# Side-chain changes in an antibody Fv modelled against a DUF397 domain-containing protein

## The starting design

The starting design is a 228-residue antibody Fv, modelled against a helix near the start of the target chain and an adjacent loop and strand. The target is a DUF397 domain-containing protein, of which the sequence may represent one domain.

Target sequence: MNKNDLDPAWLEEQLARAEWQTASSGGTNCVEVAFLDSAIVAIRDSKNQHKPPHIFDDAEYDAFVDGIMRGKLRRA

Starting design: VH: EVKLVESGGGLVQPGGSLKLSCAASGITFSSNDMSWVRQTPEKRLEWVAYINKDGSRKYYPDTVKGRFTISRDNAKNSLYLQMSSLRSEDTAMYYCARNLSLYPFRGGMDVWGAGTTVTVSS VL: DIQMTQSPSSLSASLGGKVTITCKASQDTFKFVAWYQHKPGKGPRLLIQYADKLRPDIPSRFTGSGSGRDYSFSISNLEPEDIAIYYCLQAWSDPTFGGGTQLEIK

In silico complex, binder last:
Amino acid sequence: MNKNDLDPAWLEEQLARAEWQTASSGGTNCVEVAFLDSAIVAIRDSKNQHKPPHIFDDAEYDAFVDGIMRGKLRRA
Amino acid sequence: EVKLVESGGGLVQPGGSLKLSCAASGITFSSNDMSWVRQTPEKRLEWVAYINKDGSRKYYPDTVKGRFTISRDNAKNSLYLQMSSLRSEDTAMYYCARNLSLYPFRGGMDVWGAGTTVTVSS
Amino acid sequence: DIQMTQSPSSLSASLGGKVTITCKASQDTFKFVAWYQHKPGKGPRLLIQYADKLRPDIPSRFTGSGSGRDYSFSISNLEPEDIAIYYCLQAWSDPTFGGGTQLEIK
Repeated sequence: MNKNDLDPAWLEEQLARAEWQTASSGGTNCVEVAFLDSAIVAIRDSKNQHKPPHIFDDAEYDAFVDGIMRGKLRRA
Repeated sequence: EVKLVESGGGLVQPGGSLKLSCAASGITFSSNDMSWVRQTPEKRLEWVAYINKDGSRKYYPDTVKGRFTISRDNAKNSLYLQMSSLRSEDTAMYYCARNLSLYPFRGGMDVWGAGTTVTVSS
Repeated sequence: DIQMTQSPSSLSASLGGKVTITCKASQDTFKFVAWYQHKPGKGPRLLIQYADKLRPDIPSRFTGSGSGRDYSFSISNLEPEDIAIYYCLQAWSDPTFGGGTQLEIK
């Protein structure tokens, strides 16, 4: 899946029906993730939902998660 | 025939205020998201305001946020732009336009008026 | 904000010829790009949406293409009515326009 080859009408429909998930509980989270068809992942700021999400393929998202699990993306 | 007609432009001094109007006909106005877009003297087009069909959501670029307010009166098929704290860089032809998408902007803007001129000068 | 860099700023071409205008985005726009024609005294006219989808009443001599950050627009079989300023618009994020291209027919 090359995210640059996505059909824009398809992407618009996917985002319109996306099921957004959060890692935090309550009303304080700022990061939401949606798993779209064709192994596409969307990530957005929950406080700026009119702004476009960031779009990733499954390889990009899996590398990010794997890095976190291995401790590579630790904040100071 | 779908038609948008802007009015209310004019000459105003810096720091002044002006209210633009846009009258819509030939469409079900209350079913449409709307935007204001301006063309500067340098011929650049800049989006300046968005309002969804029931007026519950409004968005602005940082260049006008806090100074411009978009509003609509669906009973009168009218769109408005209240401009305040005007600056020389706000000098432009202002257009109202209909958005084509259920999500802001993505389908573009298909119907535009002919514009109304705002000149901000000492 | 996503910046659209449009080239060229002006061009001159012969009747019946072909011209191509490009827009480069500062970020991926996922083909949410529109192309407009603007003539004096009128509002802009939407020609193409979604990078390559021609609006219903627009002649097929207008075409669009591109993906990612790189988008192109072409007019073939140029006619005198094509004298105008042309703009790209990215509509993935808060909309931003290219700087425009003035087309002249010599």

All structures and outcomes described here are computational predictions, untested by experiment. Numbering is sequential along each chain; binder residues are marked VH or VL, and unmarked residues belong to the target.

VL Trp92 lies against Leu11, Leu15, Pro52, Pro53 and Ile55, and VL Phe30 against Lys3, Leu11 and Ile55. VL Lys31, VL Phe32 and VL Tyr50 gather around Pro8. Glu12 hydrogen-bonds to VL Tyr50 and VH Ser101 and touches VL Phe32 and VH Arg106. Along the target loop, VH Tyr59 meets His50, VL Ser93 meets Pro52, and VL Asp94 forms a salt bridge with Lys51.

Each mutant is compared with the parent sequence, the best design up to that point.

## VL p.Tyr50Ile and p.Trp92Tyr

These changes replace VL Tyr50, which touches Pro8 and bonds to Glu12, and VL Trp92, which covers the hydrophobic patch around Leu15. For this mutant, predicted affinity declines sharply. No reliable bound arrangement emerges, so contacts cannot explain the result, although losing both a hydroxyl and a broad ring is plausibly costly.

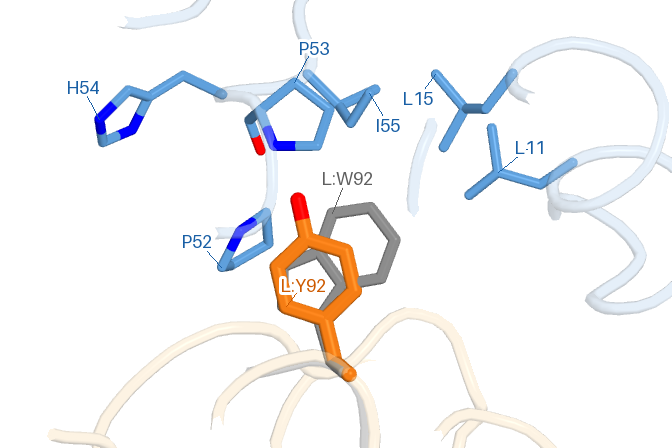
VL p.Trp92Tyr, overlaid on the parent pose near Leu11, Leu15, Pro52 and Ile55, with the old side chain gray, the new one orange and target residues blue. In every panel, a dashed line is a polar contact in that particular model; a bond that most other predictions lack is treated as absent in the text.

## VH p.Tyr103Ser with VL p.Asp28Tyr and p.Phe30Glu

VH Tyr103 grazes Glu12, Gln49 and His50, VL Asp28 grazes Lys3 and Asn4, and VL Phe30 rests on Lys3, Leu11 and Ile55. The computed effect is unfavorable for binding. VH Ser103 only brushes Glu12, VL Tyr28 finds no lasting partner, and VL Glu30 retains Leu11 alone. A carboxylate probably suits this nonpolar surface poorly.

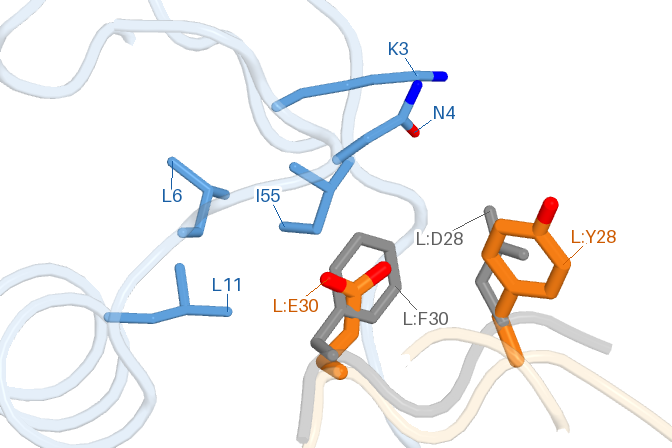
VL p.Phe30Glu and p.Asp28Tyr near Lys3, Asn4, Leu11 and Ile55.

## VL p.Phe30Met, p.Tyr50His and p.Ser93Arg

This mutant alters VL Phe30 at Lys3, Leu11 and Ile55, VL Tyr50 at Pro8 and Glu12, and VL Ser93 at Pro52. In terms of predicted binding, it is a large step backward. The Fv cannot be placed with confidence, leaving the cause open. Histidine may fall short of Glu12, and arginine may be repelled by Lys51.

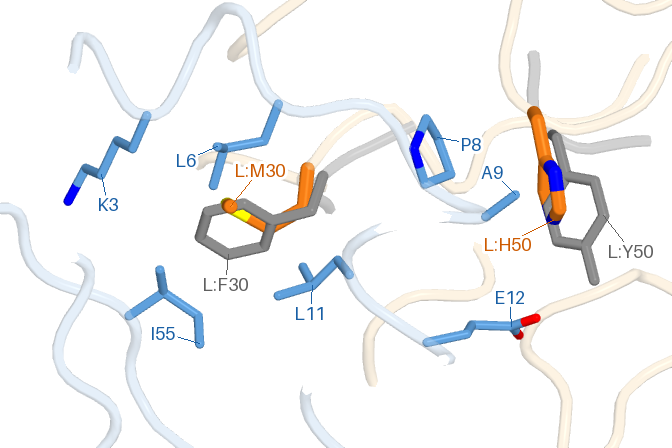
VL p.Phe30Met and p.Tyr50His near Lys3, Pro8, Leu11 and Glu12.

## VH p.Ser101Lys and p.Tyr103Phe

In CDR-H3, VH Ser101 hydrogen-bonds to Glu12, while VH Tyr103 skims Glu12, Gln49 and His50. With both changes in the binder, expected affinity roughly holds, and the parent sequence stays. VH Lys101 makes no stable contact, but the VH Phe103 backbone bonds to Glu12 and VH Leu102 settles against it. These gains may offset the lost serine bond.

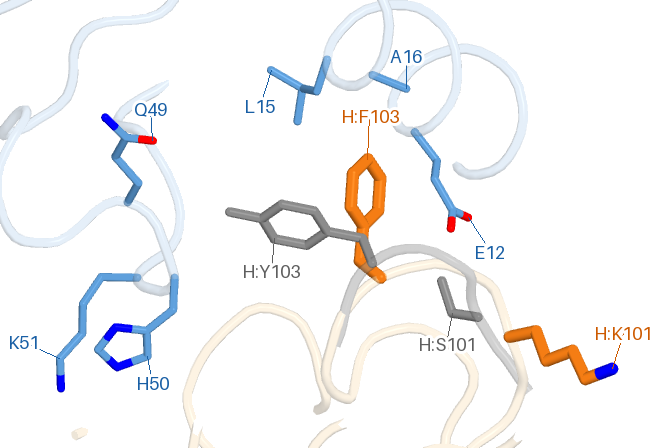
VH p.Tyr103Phe and p.Ser101Lys near Glu12, Leu15 and His50.

## VH p.Tyr59Trp and p.Tyr103Met

VH Tyr59, which lies on His50 from CDR-H2, changes together with the lightly engaged VH Tyr103. The model leaves interface strength about the same, and neither change is kept. VH Trp59 adds a hydrogen bond to its His50 contact. VH Met103 touches Glu12, Leu15 and Ala16 and bonds to Glu12 through its backbone, while VL Asp28 bonds to Asn4. Additional contacts thus need not improve a design.

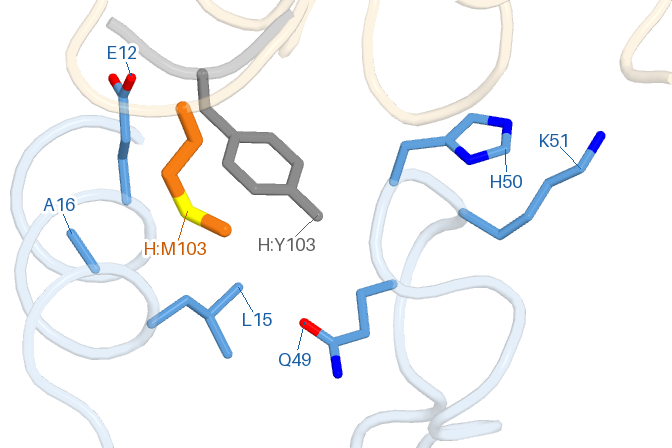
VH p.Tyr103Met near Glu12, Leu15 and Ala16.

## VH p.Arg57Gln with VL p.Lys53Arg and p.Ser93Asp

Neither VH Arg57 nor VL Lys53 has a persistent partner, whereas VL Ser93 touches Pro52. For this mutant, predicted affinity improves, and it becomes the parent sequence. VL Asp93 keeps Pro52 and forms a salt bridge with Lys51, VL Arg53 forms another with Asp7, and VH Gln57 remains unengaged. Better charge pairing is a likely reason, though no single change can be credited.

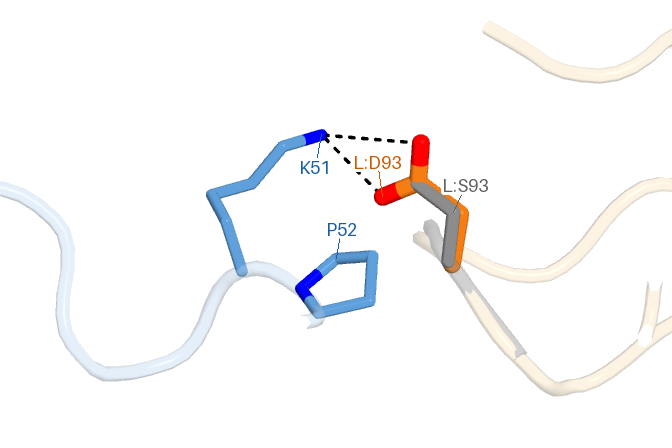
VL p.Ser93Asp beside Lys51 and Pro52.

## VH p.Pro104Ile with VL p.Arg53Gln

VH Pro104 scarcely reaches His50, and VL Arg53 holds the new salt bridge with Asp7. The computed effect is favorable for binding, and both changes are carried forward.

VH Ile104 now rests against His50, while VL Gln53 gives up Asp7, so that bridge appears dispensable. VH Leu102 gains Glu13, and VH Tyr103 bonds to Arg44 and, through its backbone, to Glu12. Bonds from VH Ser101 to Glu12 and from VH Tyr103 to the Leu15 backbone disappear, as does the VL Phe30 contact with Ile55. Removing proline's backbone constraint may let CDR-H3 settle more closely.

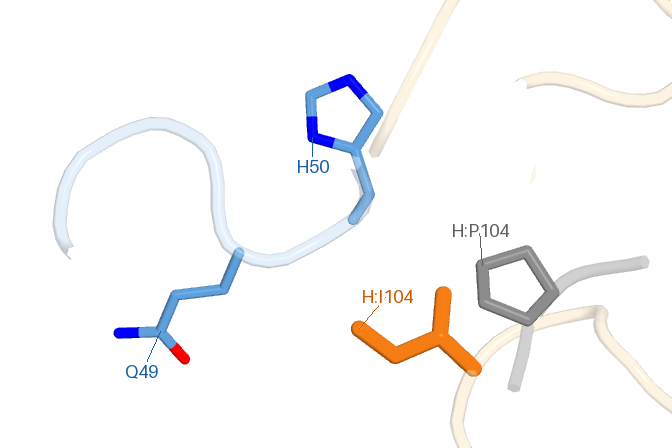
VH p.Pro104Ile beside Gln49 and His50.

## VL p.Phe32Met and p.Tyr50Ile

VL Phe32 covers Pro8, Leu11 and Glu12, while VL Tyr50 covers Pro8 and Ala9 and bonds to Glu12. In modelled binding, the mutant falls far behind the parent sequence. The pose shifts, VL Met32 disengages, and VL Ile50 keeps only Pro8. CDR-H3 also rearranges, losing its bond to Arg44. The two rings may together hold the helix in register.

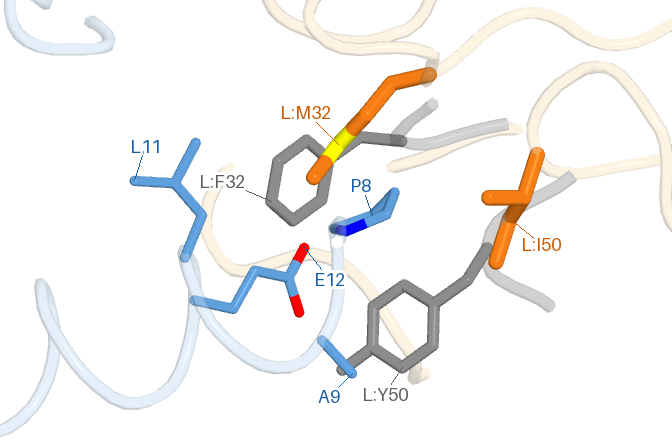
VL p.Phe32Met and p.Tyr50Ile near Pro8, Ala9, Leu11 and Glu12.

## VL p.Phe30Met and p.Ala91Ser

VL Phe30 now lies against Lys3 alone, and VL Ala91 has no regular target contact. With these changes in place, expected affinity rises, and the mutant becomes the parent sequence. VL Met30 keeps Lys3 and VL Ser91 stays unengaged. The gains appear at Asn4, where VL Lys31 and VL Gly68 form hydrogen bonds and VL Ser67 makes contact, although VH Tyr103 loses packing against Glu12. The benefit seems indirect and could stem from either change.

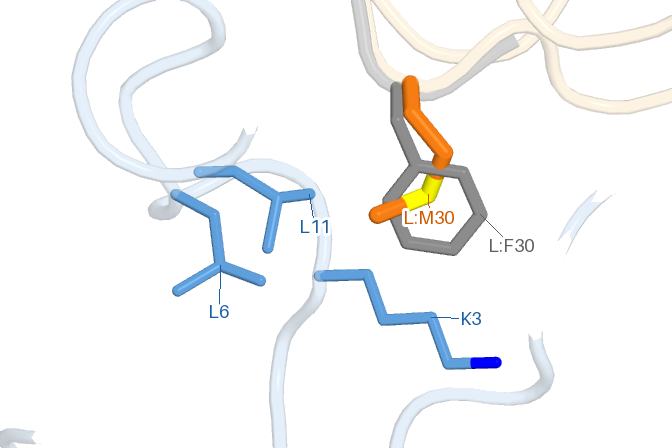
VL p.Phe30Met near Lys3, Leu6 and Leu11.

## VH p.Leu102Asn and p.Tyr103Asp

Both original residues bond to Glu12 through their backbones. VH Leu102 also lies on Glu12 and Glu13, while VH Tyr103 covers Leu15 and Ala16 and bonds to Arg44 and the Gln49 backbone. The model indicates a weaker interface. VH Asn102 trades packing for a hydrogen bond at Glu13. VH Asp103 keeps the helix contacts but loses Arg44 and Gln49, probably because it is too short to span the site.

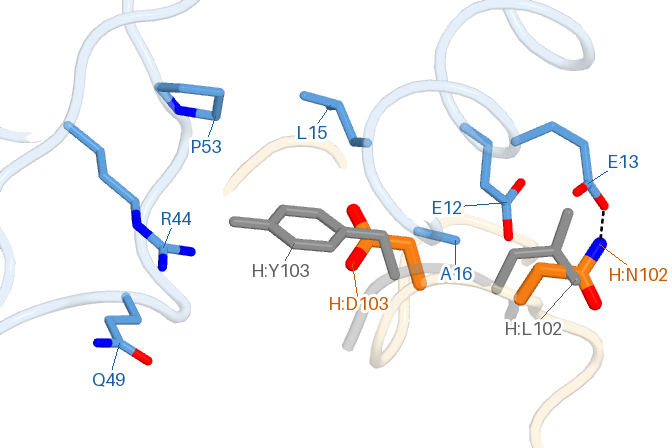
VH p.Tyr103Asp and p.Leu102Asn near Glu12, Glu13, Leu15, Arg44 and Gln49.

## VH p.Tyr59Ser and p.Ser101His

VH Tyr59 rests on His50, and VH Ser101 now only grazes Glu12. For this mutant, predicted affinity declines steeply. VH Ser59 loses His50, while VH His101 remains marginal. VL Met30 gains Leu11 and Ile55, but VH contacts with Glu13, Arg44 and Gln49 are lost. An aromatic ring against His50 may help to steady the VH side.

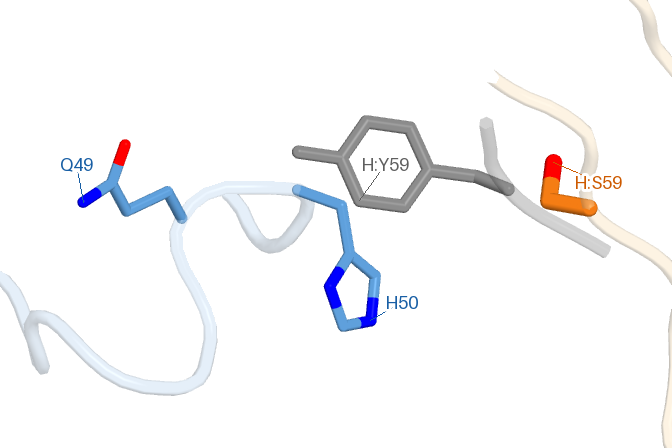
VH p.Tyr59Ser beside Gln49 and His50.

## VH p.Phe105Leu with VL p.Met30Leu and p.Tyr50Leu

Leucine replaces VH Phe105 at His50, VL Met30 at Lys3, and VL Tyr50 at Pro8, Ala9 and Glu12. The computed effect on binding is unfavorable. VL Leu30 keeps Lys3, but VH Leu105 hardly reaches His50, and VL Leu50 retains Pro8 and Ala9 without bonding to Glu12. Either missing ring could account for the decline.

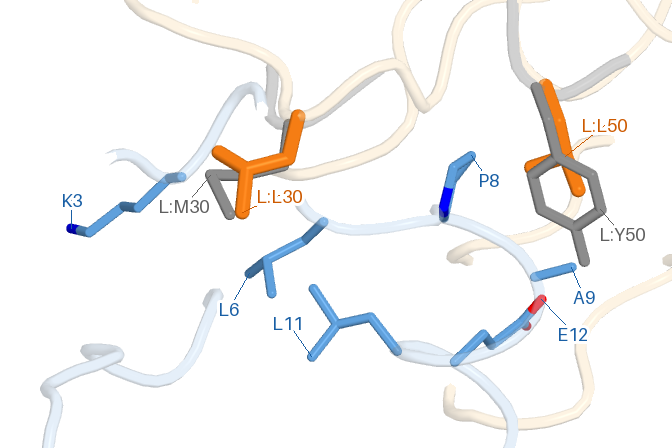
VL p.Tyr50Leu and p.Met30Leu near Lys3, Pro8, Ala9 and Glu12.

## VH p.Tyr59Ile and p.Ser101Asn with VL p.Tyr50Ile

This mutant changes VH Tyr59 on His50, VH Ser101 at the edge of Glu12, and VL Tyr50 on Pro8, Ala9 and Glu12. In terms of predicted binding, it is a major setback. Both isoleucines preserve their packing partners, and VH Asn101 stays peripheral. The tyrosine bond to Glu12 disappears, however, along with Gln49 contacts from VH Gln57 and VH Ile104. Nonpolar contact alone seems an inadequate substitute for these tyrosines.

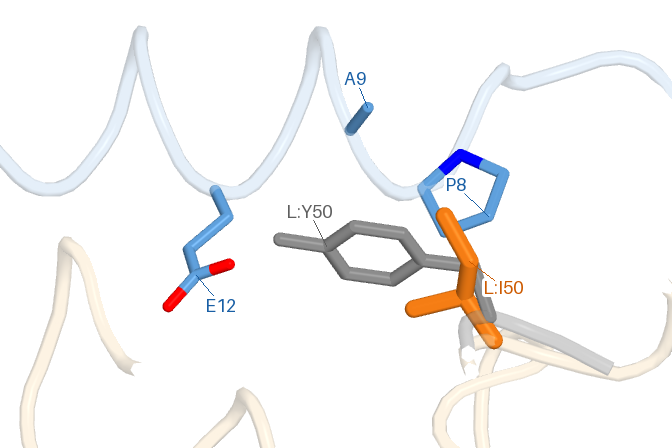
VL p.Tyr50Ile near Pro8, Ala9 and Glu12.

## VH p.Arg106Trp with VL p.Lys31Arg

VH Arg106 touches Glu12 and bonds to the His50 backbone; VL Lys31 touches Asn4 and Pro8 and bonds to the Asn4 backbone. When both are replaced, expected affinity falls greatly. VH Trp106 contacts Glu12, Leu15 and Pro53, and VL Arg31 contacts Asp5 and Pro8, but both bonds to the target backbone vanish. VH Tyr103 also releases Arg44. The added bulk apparently cannot repay these polar losses.

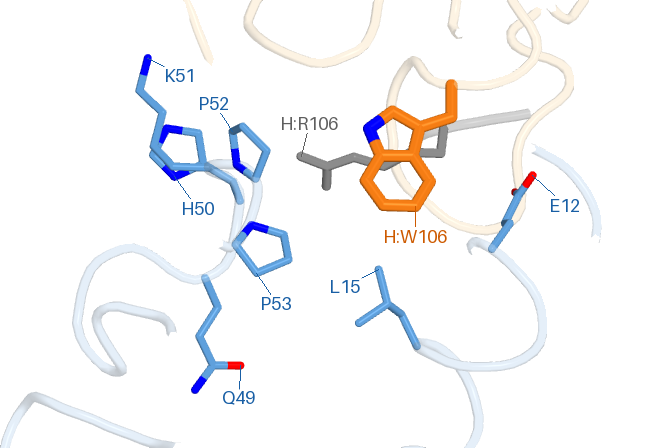
VH p.Arg106Trp near Glu12, Leu15, His50 and Pro53.

## VH p.Tyr103Lys, p.Ile104Ser and p.Arg106Met

VH Tyr103 links the helix to Arg44 and Gln49, VH Ile104 covers Gln49 and His50, and VH Arg106 spans Glu12 and His50. According to the model, the changes weaken the interface. VH Lys103 keeps only Leu15, VH Ser104 disengages, and VH Met106 keeps only Glu12. VH Phe105 also loses His50, suggesting that CDR-H3 has let go of the target loop.

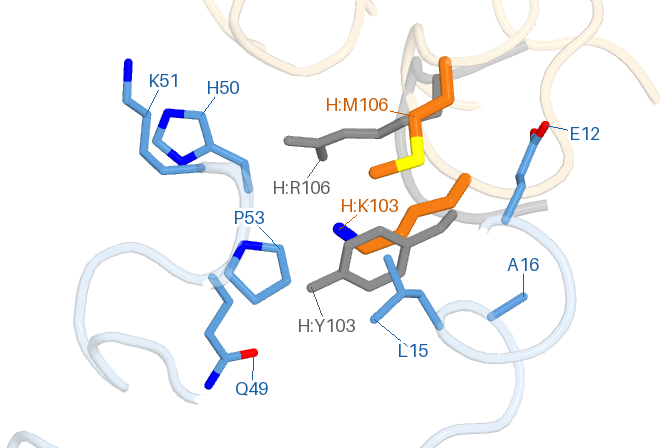
VH p.Tyr103Lys and p.Arg106Met near Glu12, Leu15, Gln49 and His50.

## VH p.Ser101Tyr, p.Tyr103Arg and p.Gly107Leu

VH Ser101 brushes Glu12, VH Tyr103 reaches from the helix to Arg44 and Gln49, and the VH Gly107 backbone bonds to Glu12. For this mutant, predicted affinity drops sharply, and the parent sequence stands. No dependable pose is available to explain why. Leucine may disturb a backbone shape that glycine permits, and arginine may sit poorly near Arg44.

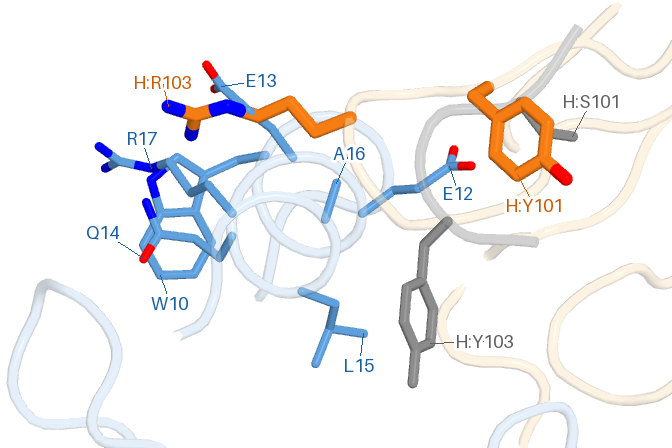
VH p.Tyr103Arg and p.Ser101Tyr, overlaid on the parent pose near Glu12, Glu13, Leu15 and Ala16.

## The resulting design

The best design is the mutant that introduces VL p.Phe30Met and p.Ala91Ser, and it is predicted to bind far better than the start. Relative to the start, it also carries VH p.Arg57Gln and p.Pro104Ile and VL p.Lys53Gln and p.Ser93Asp.

Final design: VH: EVKLVESGGGLVQPGGSLKLSCAASGITFSSNDMSWVRQTPEKRLEWVAYINKDGSQKYYPDTVKGRFTISRDNAKNSLYLQMSSLRSEDTAMYYCARNLSLYIFRGGMDVWGAGTTVTVSS VL: DIQMTQSPSSLSASLGGKVTITCKASQDTMKFVAWYQHKPGKGPRLLIQYADQLRPDIPSRFTGSGSGRDYSFSISNLEPEDIAIYYCLQSWDDPTFGGGTQLEIK

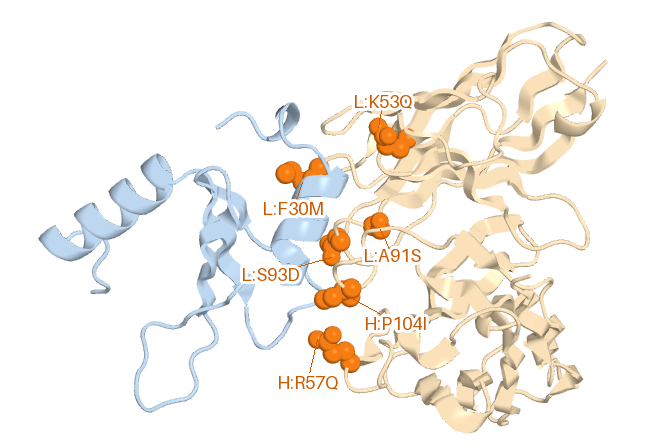
The final complex, with the target pale blue, the binder pale orange and side chains that differ from the start as orange spheres.

## What the predictions favor

The predictions favor a binder that holds both the helix around Glu12 and the loop from Gln49 to Pro53. Every mutant combines changes, so preferences at single positions remain inferences.

On the helix, they favor aromatic VL Phe32 and VL Tyr50, with Glu12 bonded by that tyrosine and by the backbones of VH Leu102, VH Tyr103 and VH Gly107. VL Trp92 supplies a broad ring for the hydrophobic patch. VH Tyr103 and VH Arg106 connect helix and loop through long, hydrogen-bonding side chains, although phenylalanine and methionine appear tolerated at VH position 103 in the starting design.

On the loop, His50 suits the large side chains of VH Tyr59, VH Ile104 and VH Phe105, Gln49 suits the amide of VH Gln57, and Lys51 suits acidic VL Asp1, VL Asp93 and VL Asp94. Flexible VL Met30 and VL Lys31 serve Lys3 and Asn4.

The predictions disfavor combinations that replace VL Tyr50, remove the aromatic ring at VH position 59, put short or charged residues at VH position 103, or exchange hydrogen bonds to the target backbone for bulk.